Designing a minibinder against phosphoglycerate mutase

How can a small helical protein suit a surface that is both oily and charged? This site on phosphoglycerate mutase from Candidatus Giovannonibacteria mixes aromatic rings, which favor nonpolar neighbors, with arginines, which need polar partners when shielded from water.

Target sequence: MKFILVRHCETDWNREWRLQGHTDTNLSERGWIEADELAQKLKPLGIKKIVSSDLKRSRETASAVKKYVNVPIIYDPRLRECNFGSLEGKRRSEVSATYIPSSFDMEGLWHGSYFNYDFTQYGGESRDTVLRRHLSLLDELLKNDSPEPTLLIGHGTGLNTLLSHLKKSRIQRGEYAEIEYN

Starting binder sequence: ESLFEEFARLVRQALKVDPNELYELARRIADEAPGERSEAKRIVRTGMRKIRDFPFADMDDLMAELLEALS

This is the structural model for those sequences.
Amino acid sequence: MKFILVRHCETDWNREWRLQGHTDTNLSERGWIEADELAQKLKPLGIKKIVSSDLKRSRETASAVKKYVNVPIIYDPRLRECNFGSLEGKRRSEVSATYIPSSFDMEGLWHGSYFNYDFTQYGGESRDTVLRRHLSLLDELLKNDSPEPTLLIGHGTGLNTLLSHLKKSRIQRGEYAEIEYN
Amino acid sequence: ESLFEEFARLVRQALKVDPNELYELARRIADEAPGERSEAKRIVRTGMRKIRDFPFADMDDLMAELLEALS
């Protein structure tokens, strides 16, 4: 089954480099412009269905996409960002200065095998929890013969965790990836 | 320390520095030292490749913004 993956567009917290997670932030003014540009890139891809994270920044991105890709939208919390717990709202540099996970291997960093995080000590999610809920959605869409390609609108850590597991390249904001899931 | 040398040093520390500091240096290179843009882009691509897999996807976004600012 063919999926197209995109991340939600810019929020003010992206501009401030703050961890967002499950905190329900909105698109920035630039984020709305970015969403329109992304939607134009998606228009020729023949998308048949949209499944989006239910977080507001993803809902807003989906609404911009719908202007160019007029297909059904389903909202599903399994596409939410990783929950970072009490770290949400902190600047990434502040978190990085005070927290480097003991399982963080510089060699693994450079080779992509280290994407092994766990925020449960902060009331958030582990990598395994994030991965299982993304796969659960893909398995359900496959089982129900969802029309293809289906566009998935999700979040950076969430979608890149899924992509790493599938041995696919990461996606940046404003890009899309095509995957075959069987 | 030149503007370029400061940028190069901080790119190697991108996990720990404020990403907006890197962005502002990139803009200053583009405006004040345009002859250094190509080498600055190379440093971003090579230096940040080594730290992109940290679990905050914002490192990829920062790389894209730095390359754009240097363009």
């Amino acid at each position: 089954m063919k999926f197209i993956l995109v991340r939600h567009c810019e929020t003010d917290w992206n501009r401030e480099w703050r961890l967002q997670g499950h905190t329900d932030t909105n698109l920035s003014e630039r984020g709305w412009i970015e969403a329109d540009e992304l939607a134009q890139k998606l228009k020729p891809l023949g998308i048949k269905k949209i499944v989006s994270s239910d977080l507001k920044r993803s809902r807003e991105t989906a609404s911009a996409v719908k202007k160019y890709v007029n297909v059904p939208i389903i909202y599903d919390p399994r596409l939410r960002e990783c929950n970072f717990g009490s770290l949400e709202g902190k600047r990434r540099s502040e978190v990085s200065a005070t927290y480097i996970p003991s399982s963080f291997d510089m060699e693994g960093l450079w080779h992509g095998s280290y994407f092994n995080y766990d925020f449960t000590q902060y009331g958030g999610e582990s990598r395994d929890t994030v991965l299982r809920r993304h796969l659960s959605l893909l398995d359900e869409l496959l089982k129900n013969d969802s029309p293809e390609p289906t566009l998935l609108i999700g979040h950076g850590t969430g979608l890149n965790t899924l992509l790493s597991h599938l041995k696919k390249s990461r996606i940046q904001r404003g890009e899309y990836a095509e995957i075959e899931y069987n | 320390e030149s503007l370029f040398e400061e940028f190069a040093r901080l790119v190697r520390q991108a996990l720990k520095v404020d990403p907006n500091e890197l962005y502002e240096l990139a803009r200053r290179i583009a405006d004040e030292a345009p002859g250094e843009r190509s080498e600055a882009k190379r440093i971003v691509r090579t230096g940040m490749r080594k730290i992109r897999d940290f679990p905050f996807a914002d490192m990829d976004d920062l790389m894209a913004e730095l390359l754009e600012a240097l363009s």

Every structure described here, and every gain, loss or lack of effect, is estimated by computation rather than measured. Each trial alters the best design so far and is compared with it.

Trial 1. What follows from changing F to M at position 54, where the binder's loop rests a ring against target F104? Result: Predicted binding is reduced, and F54 stays. The variant cannot be placed reliably on the target, so its contacts are unknown. A flexible methionine may be a poor substitute for a flat ring beside an aromatic partner.

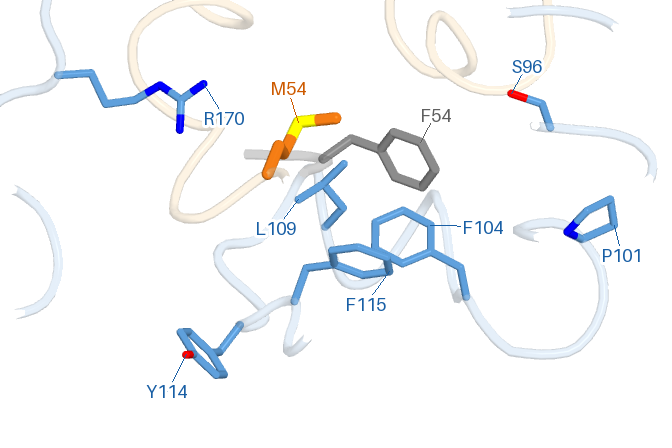
F to M at binder position 54, with the old side chain in gray, the new one in orange and target residues, including F104 and L109, in blue. The close-ups each come from a single predicted structure, whose polar contacts are dashed; a bond that most other predictions lack is treated as absent in the text.

Trial 2. Binder D61 forms salt bridges with target R7 and R173, and both it and binder L62 touch target W17. What happens with D to E at position 61 plus L to K at position 62? Result: The pair is predicted to be damaging and is dropped. No dependable binding geometry emerges. A longer acid or a charge beside the tryptophan could each be responsible.

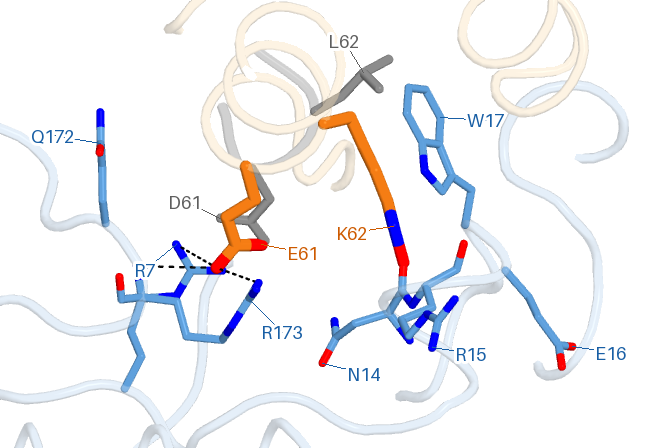
D to E at position 61 and L to K at position 62, near target R7, W17 and R173.

Trial 3. In the binder's loop, P55 lies against target F115 and Y117, and its backbone hydrogen-bonds to target T157. How does P to M at position 55 fare? Result: The variant is expected to be a weaker binder, so proline remains. Its position on the target is uncertain. Proline restricts the backbone, and methionine may leave the loop less well shaped.

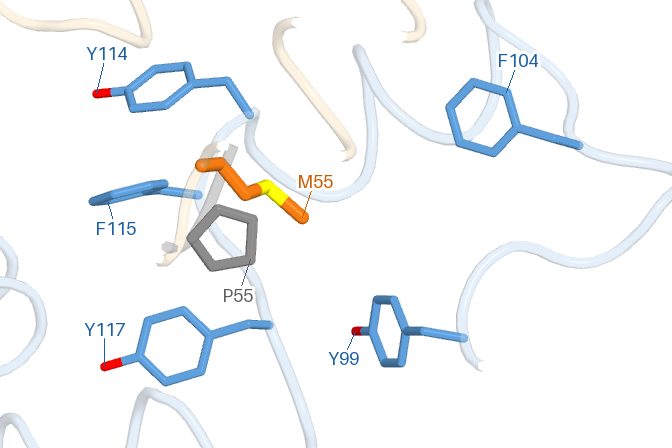
P to M at position 55, near target F115 and Y117.

Trial 4. What is the effect of Y to I at position 23, a residue in the binder's second helix with no consistent target contact? Result: Predicted binding is improved, and I23 is carried forward. The isoleucine meets target W17, although binder E65 loses its salt bridge to target R173. A compact nonpolar side chain probably fits against this tryptophan more easily than tyrosine does.

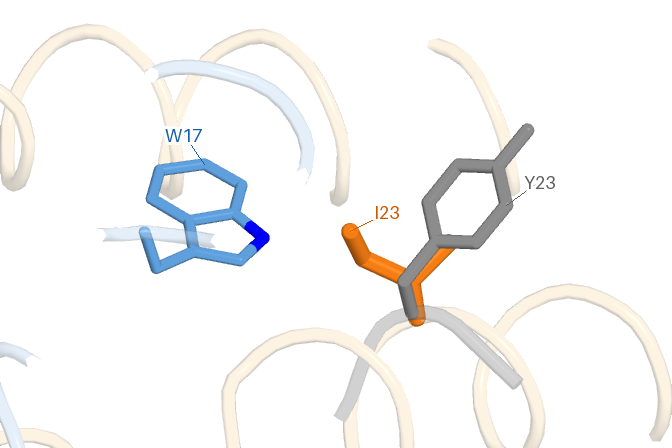
Y to I at position 23, beside target W17.

Trial 5. Neither F4 in the binder's first helix nor G47 in its third keeps contact with the target. What comes of F to L at position 4 with G to I at position 47? Result: The pair is predicted to be highly advantageous, and both changes join the best design so far. L4 makes no lasting contact, while I47 reaches target W110. Binder I51 gains contacts with target L109 and R170, and binder D53 trades target Y114 and R170 for a hydrogen bond to target S164. Filling the space left by glycine is a plausible cause, though the two changes are not separated.

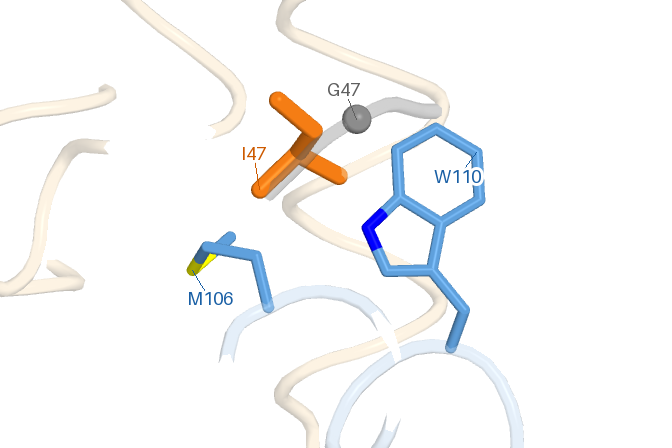
G to I at position 47, near target M106 and W110, with the old binder laid onto the new pose.

Trial 6. Binder D61, in the fourth helix, pairs with target R7 and R173 and touches target W17. What does D to Y at position 61 do? Result: Predicted binding is greatly reduced, and D61 is retained. The tyrosine hydrogen-bonds to target E10 and R30 and lies against target N14, W17 and R173, but the salt bridges are gone. These new contacts apparently cannot replace a negative charge between arginines.

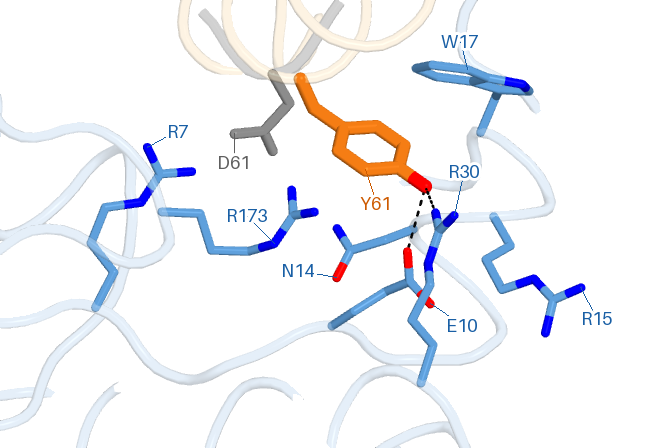
D to Y at position 61, among target R7, E10, W17, R30 and R173.

Trial 7. How does the design respond to A to S at position 57, where the binder's methyl group sits against target G156? Result: The change is predicted to be tolerated, but is not adopted. Serine keeps that contact and hydrogen-bonds to target R7, while binder I23 loses touch with target W17. The new bond may only repay the cost of taking a hydroxyl out of water.

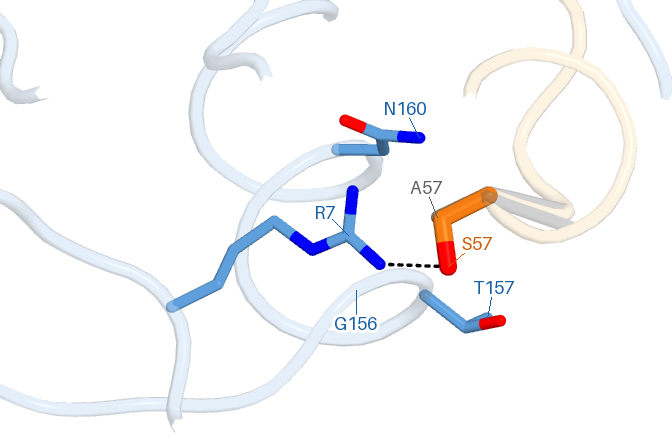
A to S at position 57, near target R7 and G156.

Trial 8. Binder K50 lies along target W110, while binder P55 touches target F115 and Y117 and now makes its backbone hydrogen bond to target N160. What follows from K to Y at position 50 with P to A at position 55? Result: A much weaker binder is expected, and neither change is kept. Y50 still meets target W110. A55 keeps target Y117 and N160 but loses F115, which binder F54 now touches. A disturbed loop is a possible cause, but this trial cannot divide the blame.

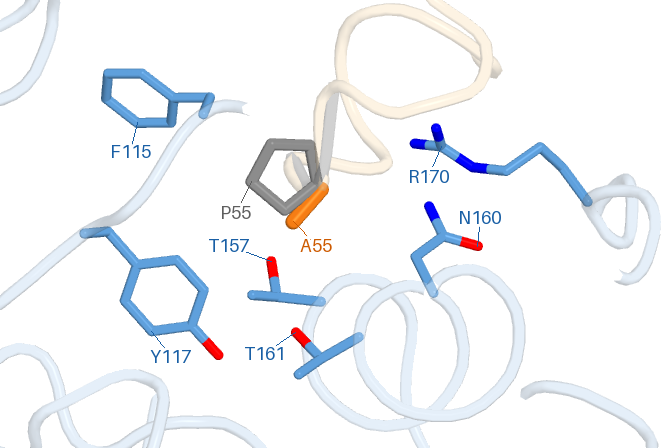
P to A at position 55, near target F115, Y117 and N160.

Trial 9. Binder I47 rests on target W110. What happens with I to V at position 47? Result: The change is predicted to be damaging, so isoleucine stays. Valine touches target M106 instead, and contacts between binder D53 and target S164 and between binder F56 and target I100 disappear. With one carbon fewer, valine may fill this space less well.

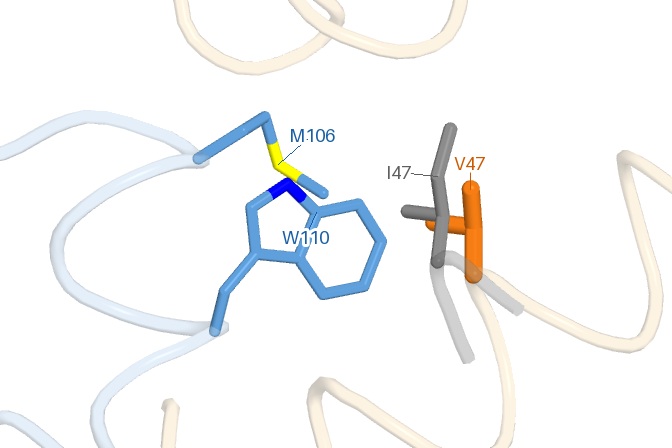
I to V at position 47, near target M106 and W110.

Trial 10. What about I to F at position 47, replacing the same neighbor of target W110 with a ring? Result: Predicted binding is essentially unchanged, and I47 remains. Phenylalanine also shifts to target M106, and binder R12 gains a salt bridge to target E107. Leaving the tryptophan therefore seems insufficient to explain valine's result, and nonpolar bulk may matter more than the exact partner.

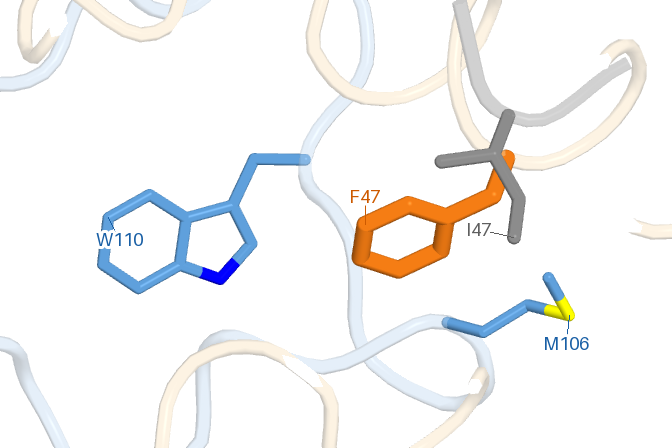
I to F at position 47, near target M106 and W110.

Trial 11. Binder P55 contacts target F115, Y117 and N160. What does P to A at position 55 do alone? Result: Predicted binding is sharply reduced, and the change is discarded. The modelled complex is too uncertain for contacts to be read. This change is harmful without any change at position 50, perhaps because alanine lacks both the rigidity and the surface of proline's ring.

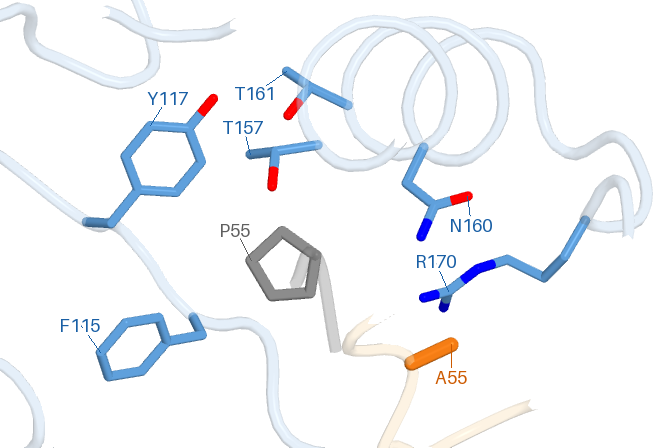
P to A at position 55, near target F115, Y117 and N160, with the variant laid onto the earlier design's pose.

Trial 12. How does P to N at position 55 fare, putting an amide where proline meets target F115 and Y117? Result: It is predicted to be severely damaging, and P55 stays. No trustworthy arrangement of the complex is found. Since methionine, alanine and asparagine all fall short, the likely problem is the missing proline more than the polarity of its replacement.

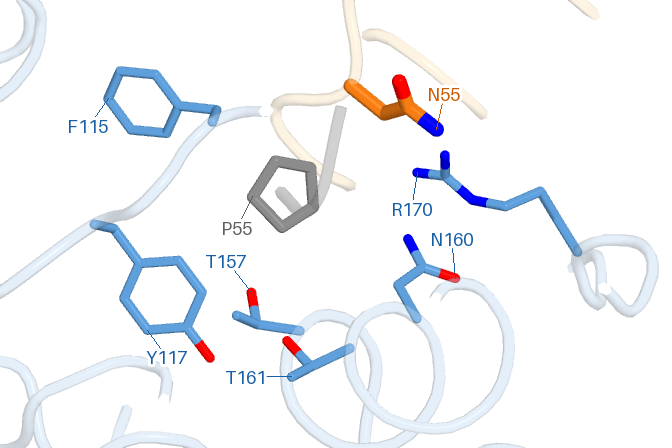
P to N at position 55, near target F115, Y117 and N160, with the variant laid onto the earlier design's pose.

Trial 13. Binder D61 bridges target R7 and R173 beside target W17. What is the effect of D to E at position 61 by itself? Result: The variant is expected to be a far weaker binder and is set aside. Glutamate keeps the salt bridge to target R7. It touches target R173 and hydrogen-bonds to its backbone, but no longer pairs with its charge. Binder I23 and I51 also lose nonpolar contacts. The acid's length appears to matter along with its charge.

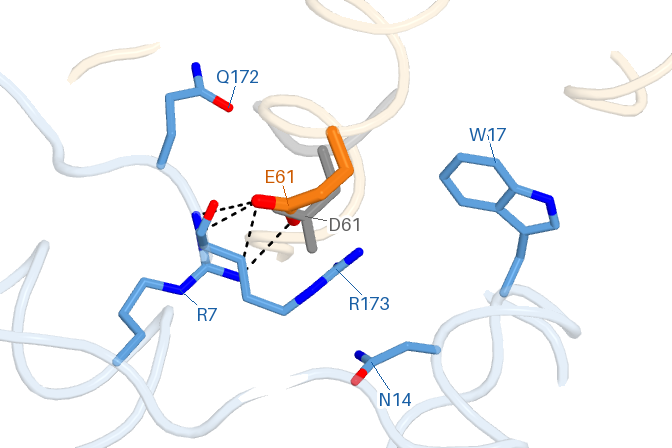
D to E at position 61, near target R7, W17 and R173.

Trial 14. What comes of I to P at position 23, where the binder's second helix meets target W17? Result: Predicted binding is greatly reduced, so I23 is retained. The variant has no well-defined placement on the target. Proline lacks the backbone NH that helical hydrogen bonding needs, so it probably distorts this helix.

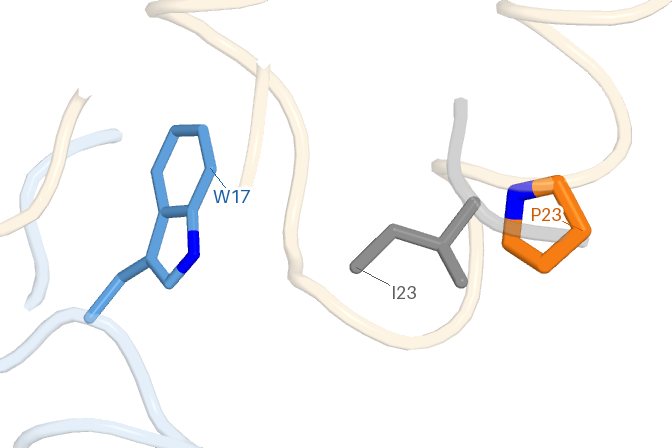
I to P at position 23, beside target W17.

Trial 15. Binder R52 hydrogen-bonds through its backbone to target R170. Binder E65 touches target W17 and pairs with target R30, but sits near the like charge of target E10. What happens with R to E at position 52 and E to A at position 65? Result: Together they are predicted to be tolerated, and the best design so far stands. E52 keeps the backbone bond, A65 makes no regular contact, and binder K50 gains a backbone bond to target G112. Losing an attraction and a repulsion at position 65 may roughly cancel, though the two changes could also offset each other.

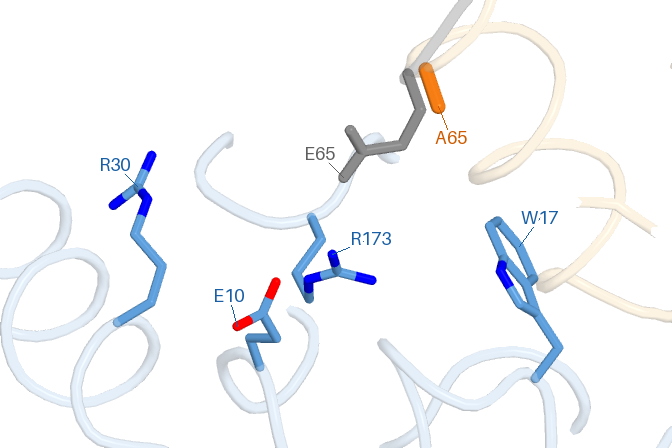
E to A at position 65, near target E10, W17 and R30.

Trial 16. Binder F54 now lies against target F104 and L109, with a backbone hydrogen bond to target R170. What does F to A at position 54 do? Result: A much weaker binder is expected, and F54 stays. Alanine keeps the backbone bond but touches target W110 and F115 in place of the ring's partners, and binder D53 loses its bond to target S164. As methionine also falls short, this spot seems to prefer a large aromatic side chain.

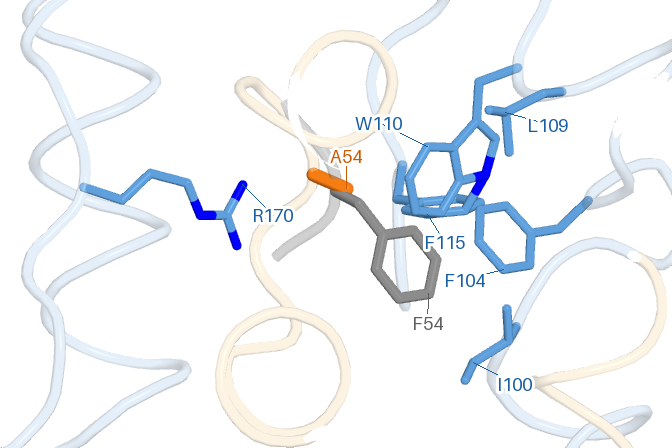
F to A at position 54, among target F104, L109, W110 and F115.

Trial 17. Binder D53 hydrogen-bonds to target S164, and binder P55 meets target F115, Y117 and N160. How does D to Q at position 53 combine with P to A at position 55? Result: The combination is predicted to be highly damaging and is not kept. Q53 finds no stable partner, A55 only grazes target Y114 and F115, and binder I51 and F56 lose contacts too. Removing proline could account for the outcome, so glutamine's own effect is unknown.

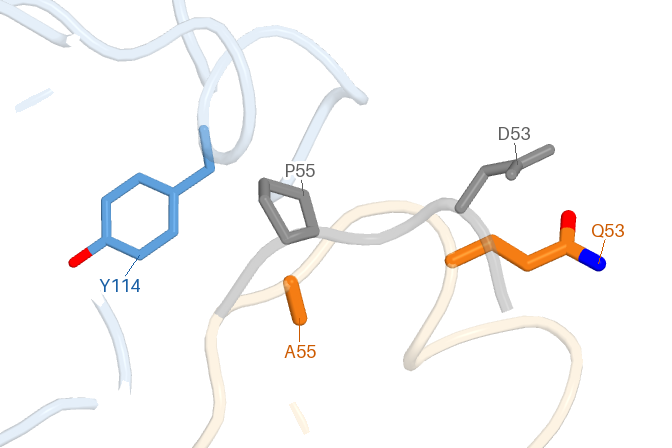
P to A at position 55 and D to Q at position 53, near target Y114, with the old binder laid onto the new pose.

Trial 18. What follows from L to M at position 62, where the binder's fourth helix touches target W17? Result: Predicted binding is about the same, and leucine remains. Methionine keeps the tryptophan contact, and binder K50 gains a backbone bond to target G112. Either nonpolar side chain seems able to cover this part of the ring.

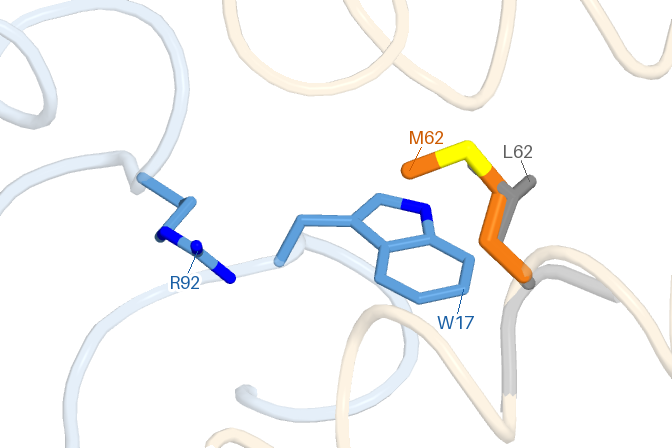
L to M at position 62, near target W17 and R92.

The best design overall comes from trial 5. It carries F to L at position 4, Y to I at position 23 and G to I at position 47. Its interface is modelled with confidence, and it is expected to be a far stronger binder than the start.

Final binder sequence: ESLLEEFARLVRQALKVDPNELIELARRIADEAPGERSEAKRIVRTIMRKIRDFPFADMDDLMAELLEALS

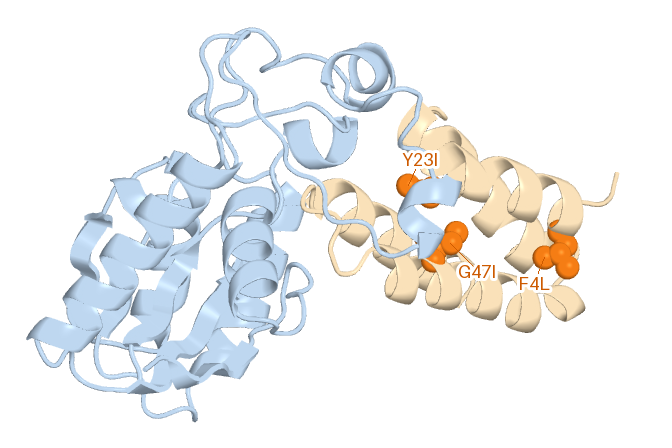
The final complex, with the target in pale blue, the binder in pale orange and the side chains that differ from the start as orange spheres.

What does this target want from a binder? The predictions favor a loop that fits its aromatic patch, with phenylalanine at binder position 54 against target F104 and L109, and proline at 55 against target F115 and Y117. Binder F56 also sits among the target's rings, although no trial tests it. At binder position 61 they favor aspartate, a short acid that pairs with both target R7 and R173.

Around the target's tryptophans, the predictions favor nonpolar side chains: isoleucine at binder position 23 and leucine or methionine at 62 for target W17, and isoleucine or phenylalanine at 47 for the patch formed by target W110 and M106. There is latitude for serine at binder position 57 and for the paired changes at 52 and 65. The changes to avoid in the binder, by these predictions, are replacing P55, removing the ring at 54, lengthening or replacing the acid at 61, shrinking the side chain at 47 and putting proline into the helix at 23.